# Side-chain requirements of an antibody Fv against a bacterial helix-turn-helix protein

The starting design was an antibody Fv that sat against a bacterial DNA-binding helix-turn-helix protein, mainly through CDR-H3 and CDR-L3. All structures and binding outcomes here came from computation, not experiment.

Target: MSNNEYLDFDDYFNDETKVSKEDKAIIELETLLIGKMIEIREKKGLTQRELAELTGMKQPAIARLEKLQTIPHLTTLIKFLTPLGYKLSIVPIEN

Starting design: VH: QITLKESGPTLVKPTQTLTLTCTFSKFSLSRYGVFISWIRQPPGKALEWLALINSSGNKINNPSLKSRLTVTKDTSKNQVVLTMTNMDPVDTATYYCARLVPRFGYAYWGQGTLVTVSS VL: DIQMTQSPSSLSTSVGDRVTITCRASQGIERLLAWYQQKPGKAPKLLIYEASKLLSGVASRFSGSGSGTDFTFTISSLQPEDVATYFCQQGWSDPETFGQGTKLEIK

Predicted structure:
């Protein structure tokens, strides 16, 4: 009975002894950011393979990033966005 | 605890279109960071990943199936729908929907539904 | 596509024995490998993620190791309830792919 005794994976994810509030916030931010990056790629009519050619990234790396299977480093974000005409910026939250 | 359940026809004739629905209980498809895949298992064979849809509606299809697949979500009904065109007897399999938890894997599965493609 | 090859395809052994199952990827997948247990007529159940990390609530007799292309799943002391098919899955490259499975039985 050991492996089904954890009854709800969302209970596991929301358990602060397993996933801190900071880690949860980071995952949420990554999901929003990656969602926007996918939007940008699709608006430009690019496949993952075509983006790989433009960025110098391997297509599987783009696929993993878009599935949140890897944590993006800042350099990865810049490499993805720069050929698309985007950059990272800091904006005030009061707007 | 959350549950997933597949529903749809169990017998389909060759060339017909299969439509399967995955219905979720005790969580919302509008939830942040939700990823749902369709995965099938032919009798006695390995599992085959078919498609994924995320909470924002972005989709990834297995390229080997050449656009035969459409996956959509209906947040108001808490459902994800798979449509697979031009069914063939080789498509006979148990079809599962499963939730991918990022970095962990498929932690939640439906019970599966056997779809037989036969004249 | 990345092929996942498991060995052995079936295994019959005794309660209390150590069980070892291997999984080989046709390309490097780093540590993005999961292990599942599937009993007849049931959906797969996730046991191990990131090659070696045990999901909460999974018995400590289960373990995994490996990186790159060669991965190992171990049951330190086989119990009667461990009779099932076990398989690996890579999440490194789309399409995600699964090993063909290892059917584990008790003599």
């Amino acid at each position: 009975m050991s492996n089904n005794e954890y009854l709800d994976f969302d209970d596991y994810f929301n358990d602060e002894t397993k996933v801190s509030k900071e880690d949860k916030a980071i995952i949420e931010l990554e999901t929003l950011l990656i969602g926007k990056m996918i939007e940008i790629r699709e608006k430009k009519g690019l496949t993952q393979r075509e983006l790989a050619e433009l960025t110098g990234m391997k297509q599987p790396a783009i696929a993993r990033l878009e599935k949140l299977q890897t944590i993006p480093h800042l350099t990865t974000l810049i490499k993805f966005l720069t050929p698309l005409g985007y950059k990272l910026s800091i904006v005030p939250i009061e707007n | 605890q959350i549950t997933l359940k597949e529903s749809g026809p169990t017998l389909v004739k060759p060339t017909q279109t299969l439509t399967l629905t995955c219905t979720f209980s005790k969580f919302s498809l509008s939830r942040y960071g939700v990823f749902i895949s369709w995965i099938r298992q032919p009798p006695g064979k390995a599992l085959e990943w078919l498609a994924l849809i995320n909470s924002s509606g972005n989709k990834i299809n297995n390229p080997s199936l050449k656009s035969r697949l459409t996956v959509t979500k209906d947040t108001s009904k808490n459902q994800v729908v798979l449509t697979m065109t031009n069914m063939d007897p080789v498509d006979t399999a148990t079809y599962y929907c499963a939730r991918l938890v990022p970095r962990f894997g498929y932690a939640y599965w439906g019970q599966g539904t056997l779809v037989t493609v036969s004249s | 596509d990345i092929q996942m090859t498991q060995s052995p395809s079936s295994l019959s052994t005794s309660v209390g024995d150590r069980v070892t199952i291997t999984c080989r990827a046709s390309q490097g997948i780093e540590r993005l490998l999961a292990w599942y247990q599937q009993k007849p007529g049931k959906a797969p159940k996730l046991l191990i993620y990131e090659a070696s990390k045990l999901l909460s609530g999974v018995a400590s007799r289960f373990s995994g190791s490996g990186s790159g292309t060669d991965f190992t799943f171990t049951i330190s002391s086989l119990q009667p309830e461990d009779v099932a098919t076990y398989f690996c899955q890579q999440g490194w490259s789309d399409p995600e792919t699964f090993g063909q499975g290892t059917k584990l039985e008790i003599k």

Numbering is sequential along each chain; binder residues are marked VH or VL, and unmarked residues belong to the target. VL Asp94 and VL Glu96 formed salt bridges with Lys67, and VH Arg103 with Glu30. VH Phe35 and VH Pro102 rested against Leu68, and VL Trp92 against Arg64. Each variant was compared with the working design, initially this Fv.

## 1. VH Arg103

Glycine was placed at VH Arg103, which had paired with Glu30, contacted Ile71 and made a backbone hydrogen bond with Gln69. The computed call was worse binding. No reliable pose emerged, plausibly because glycine gave up both charge and packing.

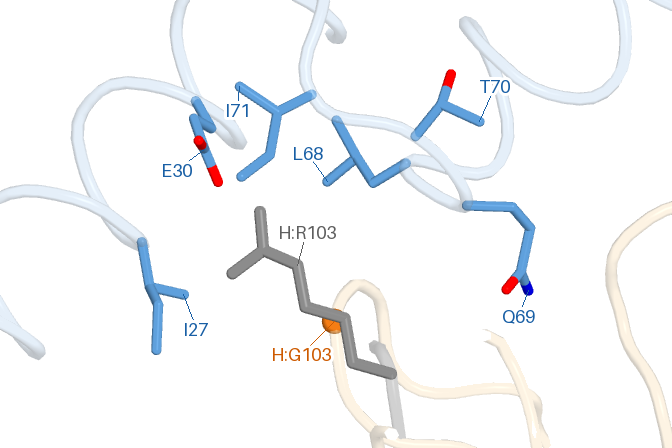
Glycine (orange) in place of VH Arg103 (gray), near target Glu30, Gln69 and Ile71 (blue). Each close-up shows one of several predicted models, with close polar atoms joined by dashes; a bond that most other predictions lack is treated as absent in the text.

## 2. VH Leu100

Valine replaced VH Leu100, which had grazed Lys67 and Gln69. In the prediction, this mutant looked like a step backward. It could not be placed confidently; a side chain branching nearer the backbone may have fitted poorly.

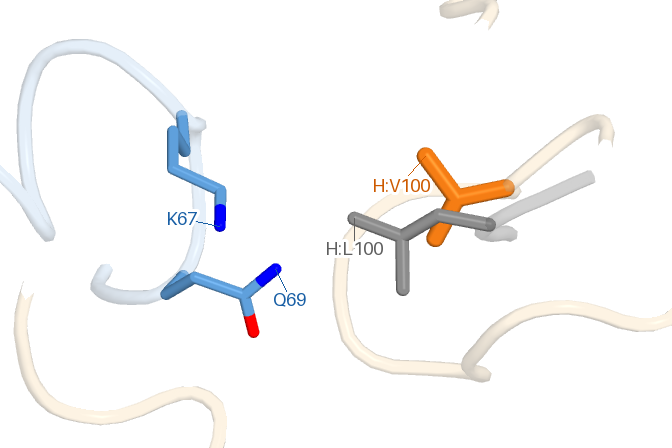
Valine in place of VH Leu100, near Lys67 and Gln69.

## 3. VH Tyr32 and VL Trp92

Serine replaced VH Tyr32, which had brushed Thr31, and tyrosine replaced VL Trp92, which had lain against Arg64. With both introduced, the predicted verdict was no change. The pose shifted but these contacts survived, including a backbone hydrogen bond with Arg64, suggesting that either aromatic ring served there.

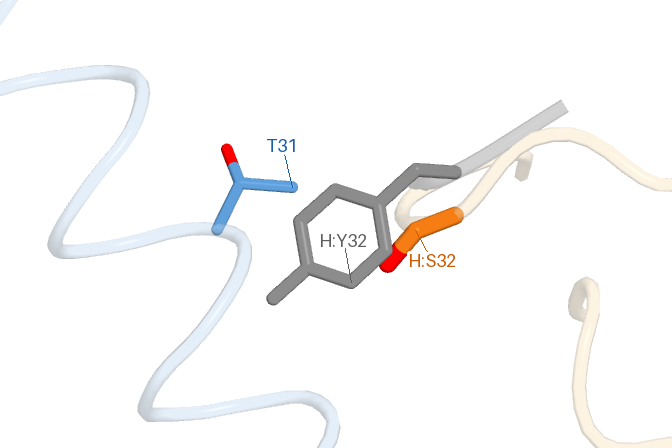
Serine in place of VH Tyr32 near Thr31, with the old binder overlaid on the new pose.

## 4. VL Gly91

Tyrosine was tried in place of VL Gly91, which had scarcely reached Gln69. As far as modelled binding went, the mutation was neutral. The ring met Gln69 and VL Leu32 reached Arg64, but VH Arg103 lost its backbone hydrogen bond with Gln69, perhaps cancelling the gains.

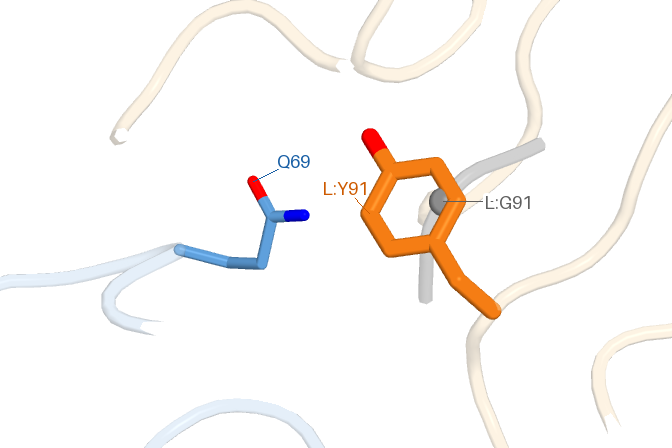
Tyrosine in place of VL Gly91, beside Gln69.

## 5. VL Asp94

Methionine replaced VL Asp94, a salt-bridge partner of Lys67. Here the mutation lowered predicted binding. No dependable pose was obtained, but the likely cost was the negative charge facing the lysine.

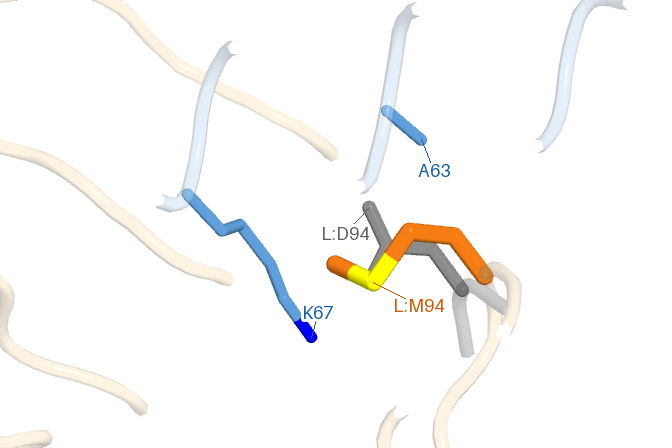
Methionine in place of VL Asp94, near Ala63 and Lys67.

## 6. VH Asn58 and VL Gly91

Threonine replaced VH Asn58, which had skimmed Ile38 and Glu42, and leucine replaced VL Gly91, in faint contact with Gln69. The pair was predicted to enhance affinity greatly, and became the working design. In a shifted pose, VH Thr58 hydrogen-bonded to Arg41 and Glu42 and VH Tyr32 reached Lys36, while VL Leu91 only grazed Gln69. The new hydrogen bonds offered a plausible explanation, although neither mutation was tested alone.

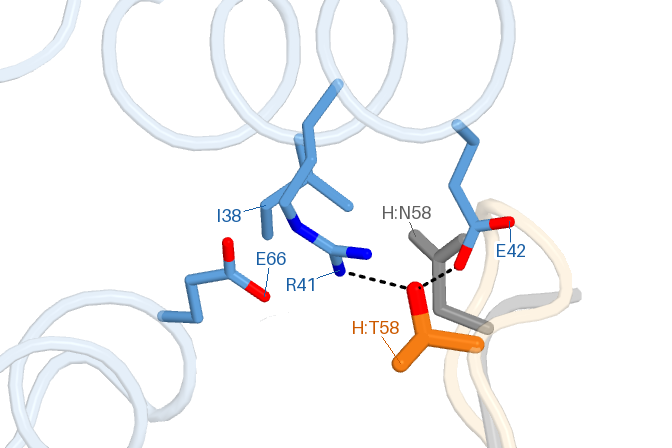
Threonine in place of VH Asn58 near Arg41 and Glu42, with the old binder overlaid on the new pose.

## 7. VH Phe104

Serine replaced VH Phe104, which had nestled against Phe9 and Tyr12. The computed call was far worse binding. Serine merely brushed Val19, and the pose moved, drawing VH Tyr32 off target Leu32, Lys36 and Glu39. New hydrogen bonds from VL Tyr49 apparently could not repay the lost hydrophobic packing.

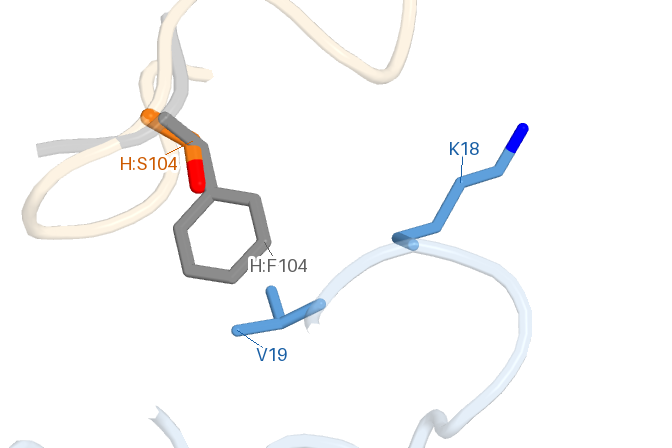
Serine in place of VH Phe104 near Lys18 and Val19, with the old binder overlaid on the new pose.

## 8. VH Tyr32 and VH Asn54

Tryptophan replaced VH Tyr32, which had lain along the helix from Thr31 to Glu39, and valine replaced VH Asn54, which had hardly touched Ile38. The modelled mutant looked like a large step backward. Tryptophan lay toward Ile34, Ile38 and Leu68, valine found no steady partner, and VH Thr58 lost its bond to Arg41. The larger ring may have forced the shift in pose, though valine could have contributed.

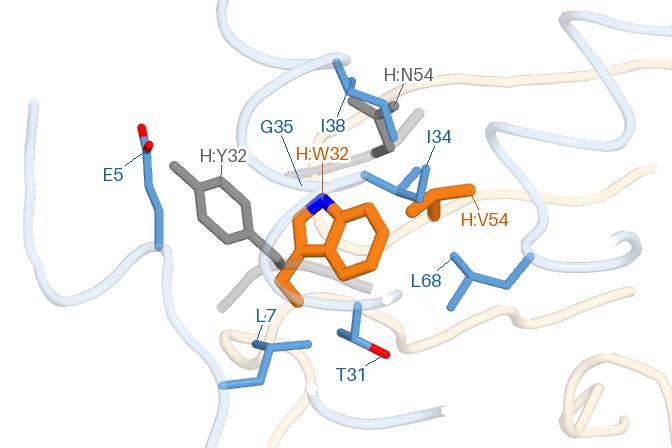
Tryptophan and valine in place of VH Tyr32 and VH Asn54, with Ile34, Ile38 and Leu68.

## 9. VH Gly105

Serine was tried in place of VH Gly105, which had no lasting target contact. With it introduced, the predicted verdict was improvement, and it was carried forward. VH Ser105 made a backbone hydrogen bond with Gln69 as VH Arg103 lost its own, and the shifted pose brought VH Arg31 onto Tyr6 and Asp8. Being less flexible than glycine, serine may have steadied CDR-H3.

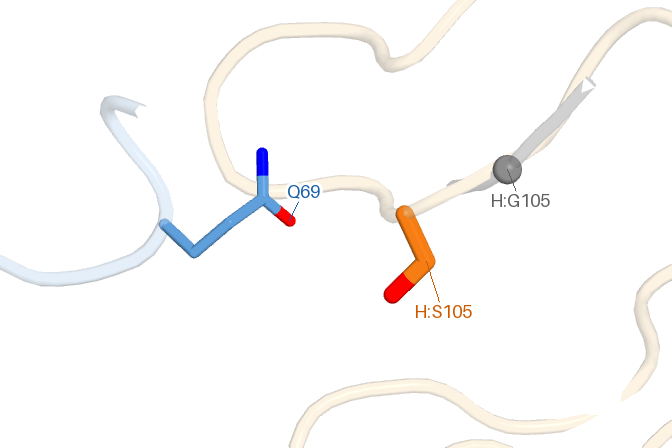
Serine in place of VH Gly105, beside Gln69.

## 10. VH Phe104

Tyrosine replaced VH Phe104, which now lay against Tyr12 and Phe13. For predicted binding, the mutation was neutral. The ring kept Phe13 and exchanged Tyr12 for Ile27, apparently preserving enough nonpolar contact despite its hydroxyl.

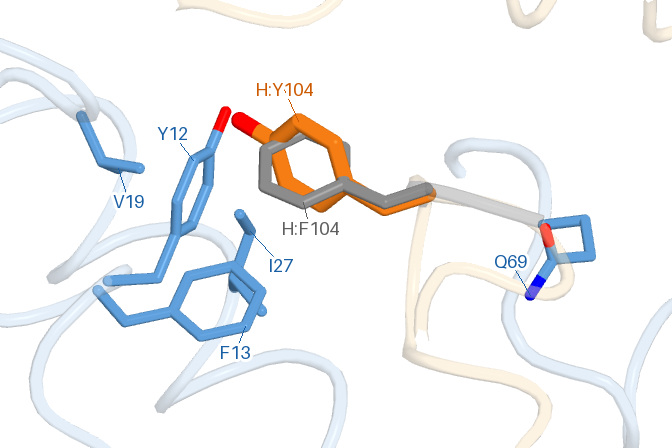
Tyrosine in place of VH Phe104, among Tyr12, Phe13 and Ile27.

## 11. VH Leu52

Glutamine replaced VH Leu52, which had just reached Lys67. Here computed binding held steady. Glutamine touched Lys67 equally lightly, suggesting that neither side chain contributed much.

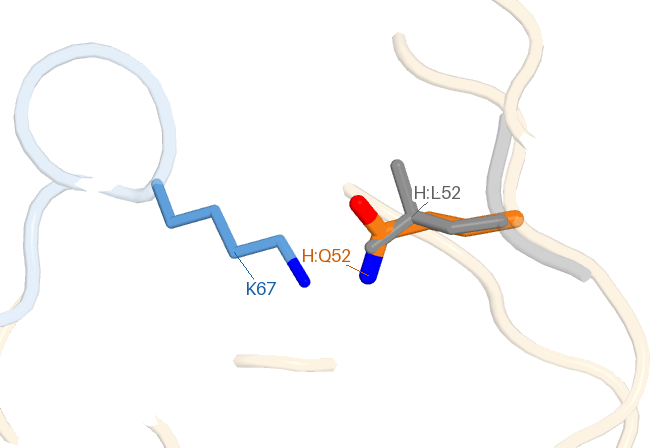
Glutamine in place of VH Leu52, near Lys67.

## 12. VH Leu100

Isoleucine replaced VH Leu100, by now seated against Lys67 and Gln69. Compared with the working design, it was predicted to reduce affinity. Isoleucine kept only Gln69, and VH Phe35 lost Leu68. As with valine, branching at the β-carbon seemed unsuitable.

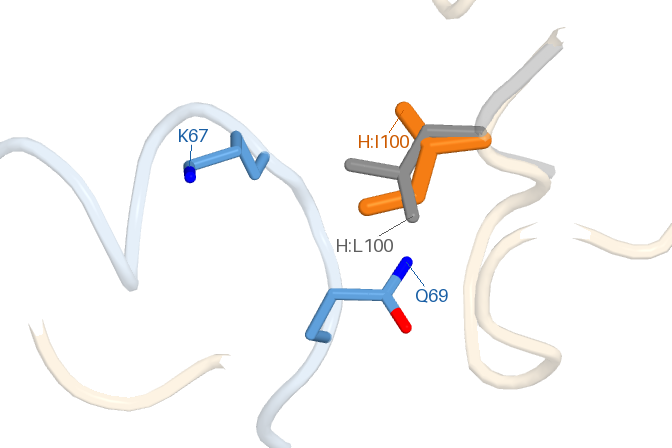
Isoleucine in place of VH Leu100, near Lys67 and Gln69.

## 13. VH Tyr32 and VL Leu91

Tryptophan replaced VH Tyr32, which had lined the helix and hydrogen-bonded to Glu39 and the Tyr6 backbone; tyrosine replaced VL Leu91, which had grazed Gln69. The computed call was far worse binding. VL Tyr91 settled on Gln69, but tryptophan again lay toward Ile34 and Leu68, and VH Thr58 again lost its bond to Arg41. The repetition implicated tryptophan without isolating it.

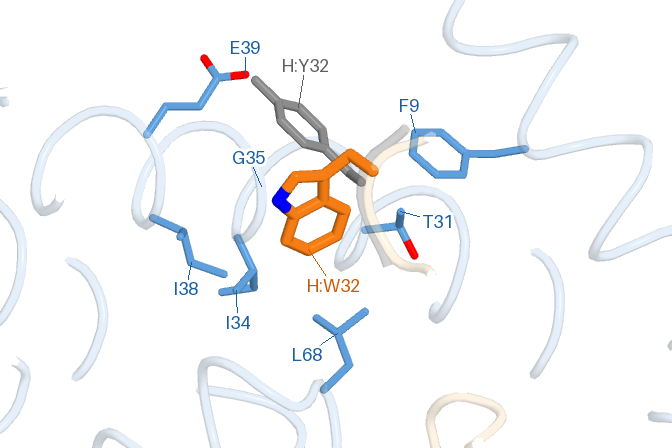
Tryptophan in place of VH Tyr32, near Ile34, Ile38 and Leu68.

## 14. VH Tyr32 and VH Phe104

Leucines replaced VH Tyr32, which had contacted Tyr6 and the Gly35 helix, and VH Phe104, which had contacted Tyr12 and Phe13. In the prediction, this mutant looked like an even trade. Most packing survived, the Glu39 hydrogen bond disappeared, and VH Arg31 gained a salt bridge with Asp8. Neither position seemed to require an aromatic ring.

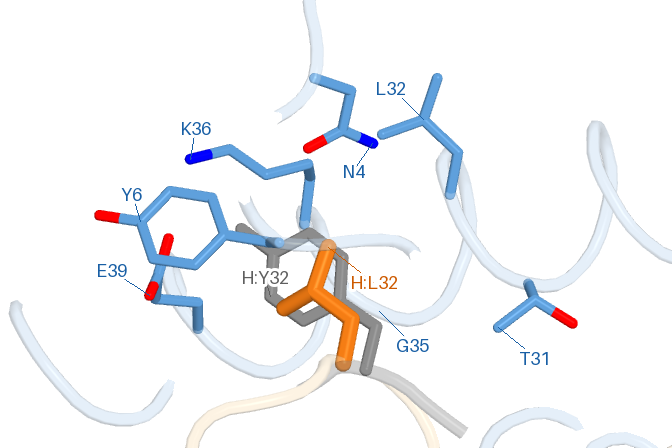
Leucine in place of VH Tyr32, near Tyr6, Gly35 and Lys36.

## 15. VH Tyr108

Leucine was tried in place of VH Tyr108, which had rested on Asp10 and hydrogen-bonded to it. Once it was introduced, the predicted verdict was improvement, and it joined the working design. Leucine met Leu7 and Phe9, the shifted pose brought VH Val101 and VH Phe104 onto Phe9, and VH Arg31 formed a salt bridge with Asp10. Fuller burial of Phe9 probably helped.

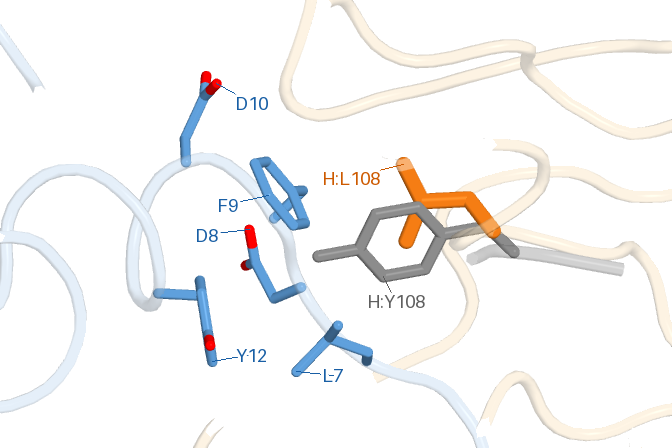
Leucine in place of VH Tyr108, near Leu7, Phe9 and Asp10.

## 16. VH Leu52 and VL Leu55

Phenylalanine replaced VH Leu52, which had brushed Lys67, and tryptophan replaced VL Leu55, which had lain on Tyr12. As far as modelled binding went, the pair was detrimental. The rings packed against those same partners, but VL Ser56 lost its backbone hydrogen bond with Tyr12, and VH Phe104 traded Phe9 for Phe13. Crowding by either ring may have been responsible.

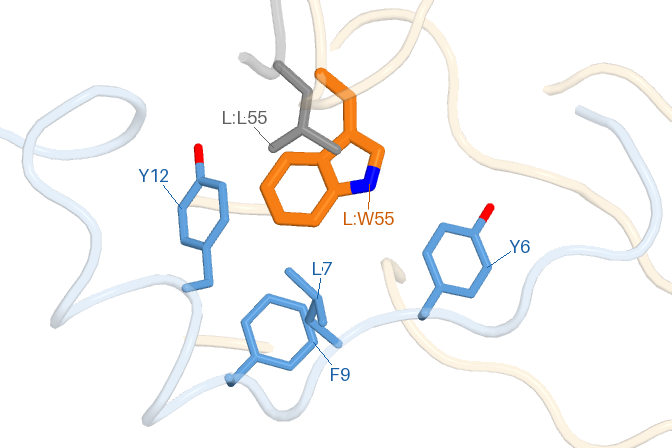
Tryptophan in place of VL Leu55, near Phe9 and Tyr12.

## The resulting design and the target's preferences

Variant 15 was the best overall, with a confidently modelled interface and far better predicted binding than the start. It carried VH Thr58, VH Ser105, VH Leu108 and VL Leu91.

Final design: VH: QITLKESGPTLVKPTQTLTLTCTFSKFSLSRYGVFISWIRQPPGKALEWLALINSSGTKINNPSLKSRLTVTKDTSKNQVVLTMTNMDPVDTATYYCARLVPRFSYALWGQGTLVTVSS VL: DIQMTQSPSSLSTSVGDRVTITCRASQGIERLLAWYQQKPGKAPKLLIYEASKLLSGVASRFSGSGSGTDFTFTISSLQPEDVATYFCQQLWSDPETFGQGTKLEIK

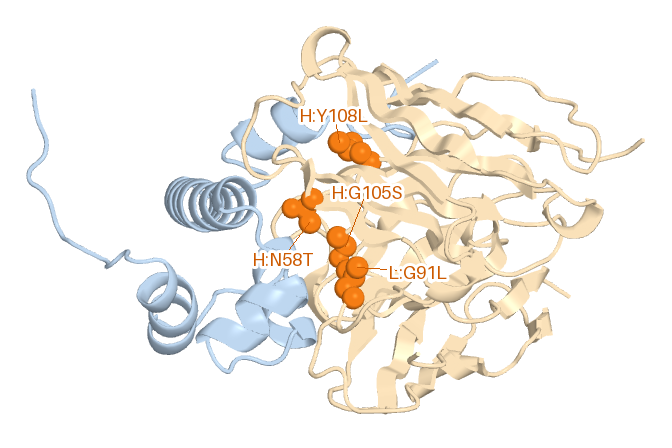
The final complex, with the target pale blue, the binder pale orange and side chains differing from the start as orange spheres.

The predictions favored complementary charges, with VH Arg103 facing Glu30 and VL Asp94 facing Lys67 alongside the untested VL Glu96. They favored leucine at VH 100, serine at VH 105 beside Gln69, and hydrophobic side chains at VH 104 and VH 108 over the patch formed by Leu7, Phe9 and Tyr12. VH Thr58, bonded to Arg41 and Glu42, was favored jointly with VL Leu91, and either tyrosine or leucine at VH 32 suited the helix around Gly35.

The predictions disfavored removing the charge at VH 103 or VL 94, β-branching at VH 100, and a small polar residue at VH 104. On the evidence of paired mutations only, they also disfavored tryptophan at VH 32 and added aromatic bulk at VH 52 and VL 55 together.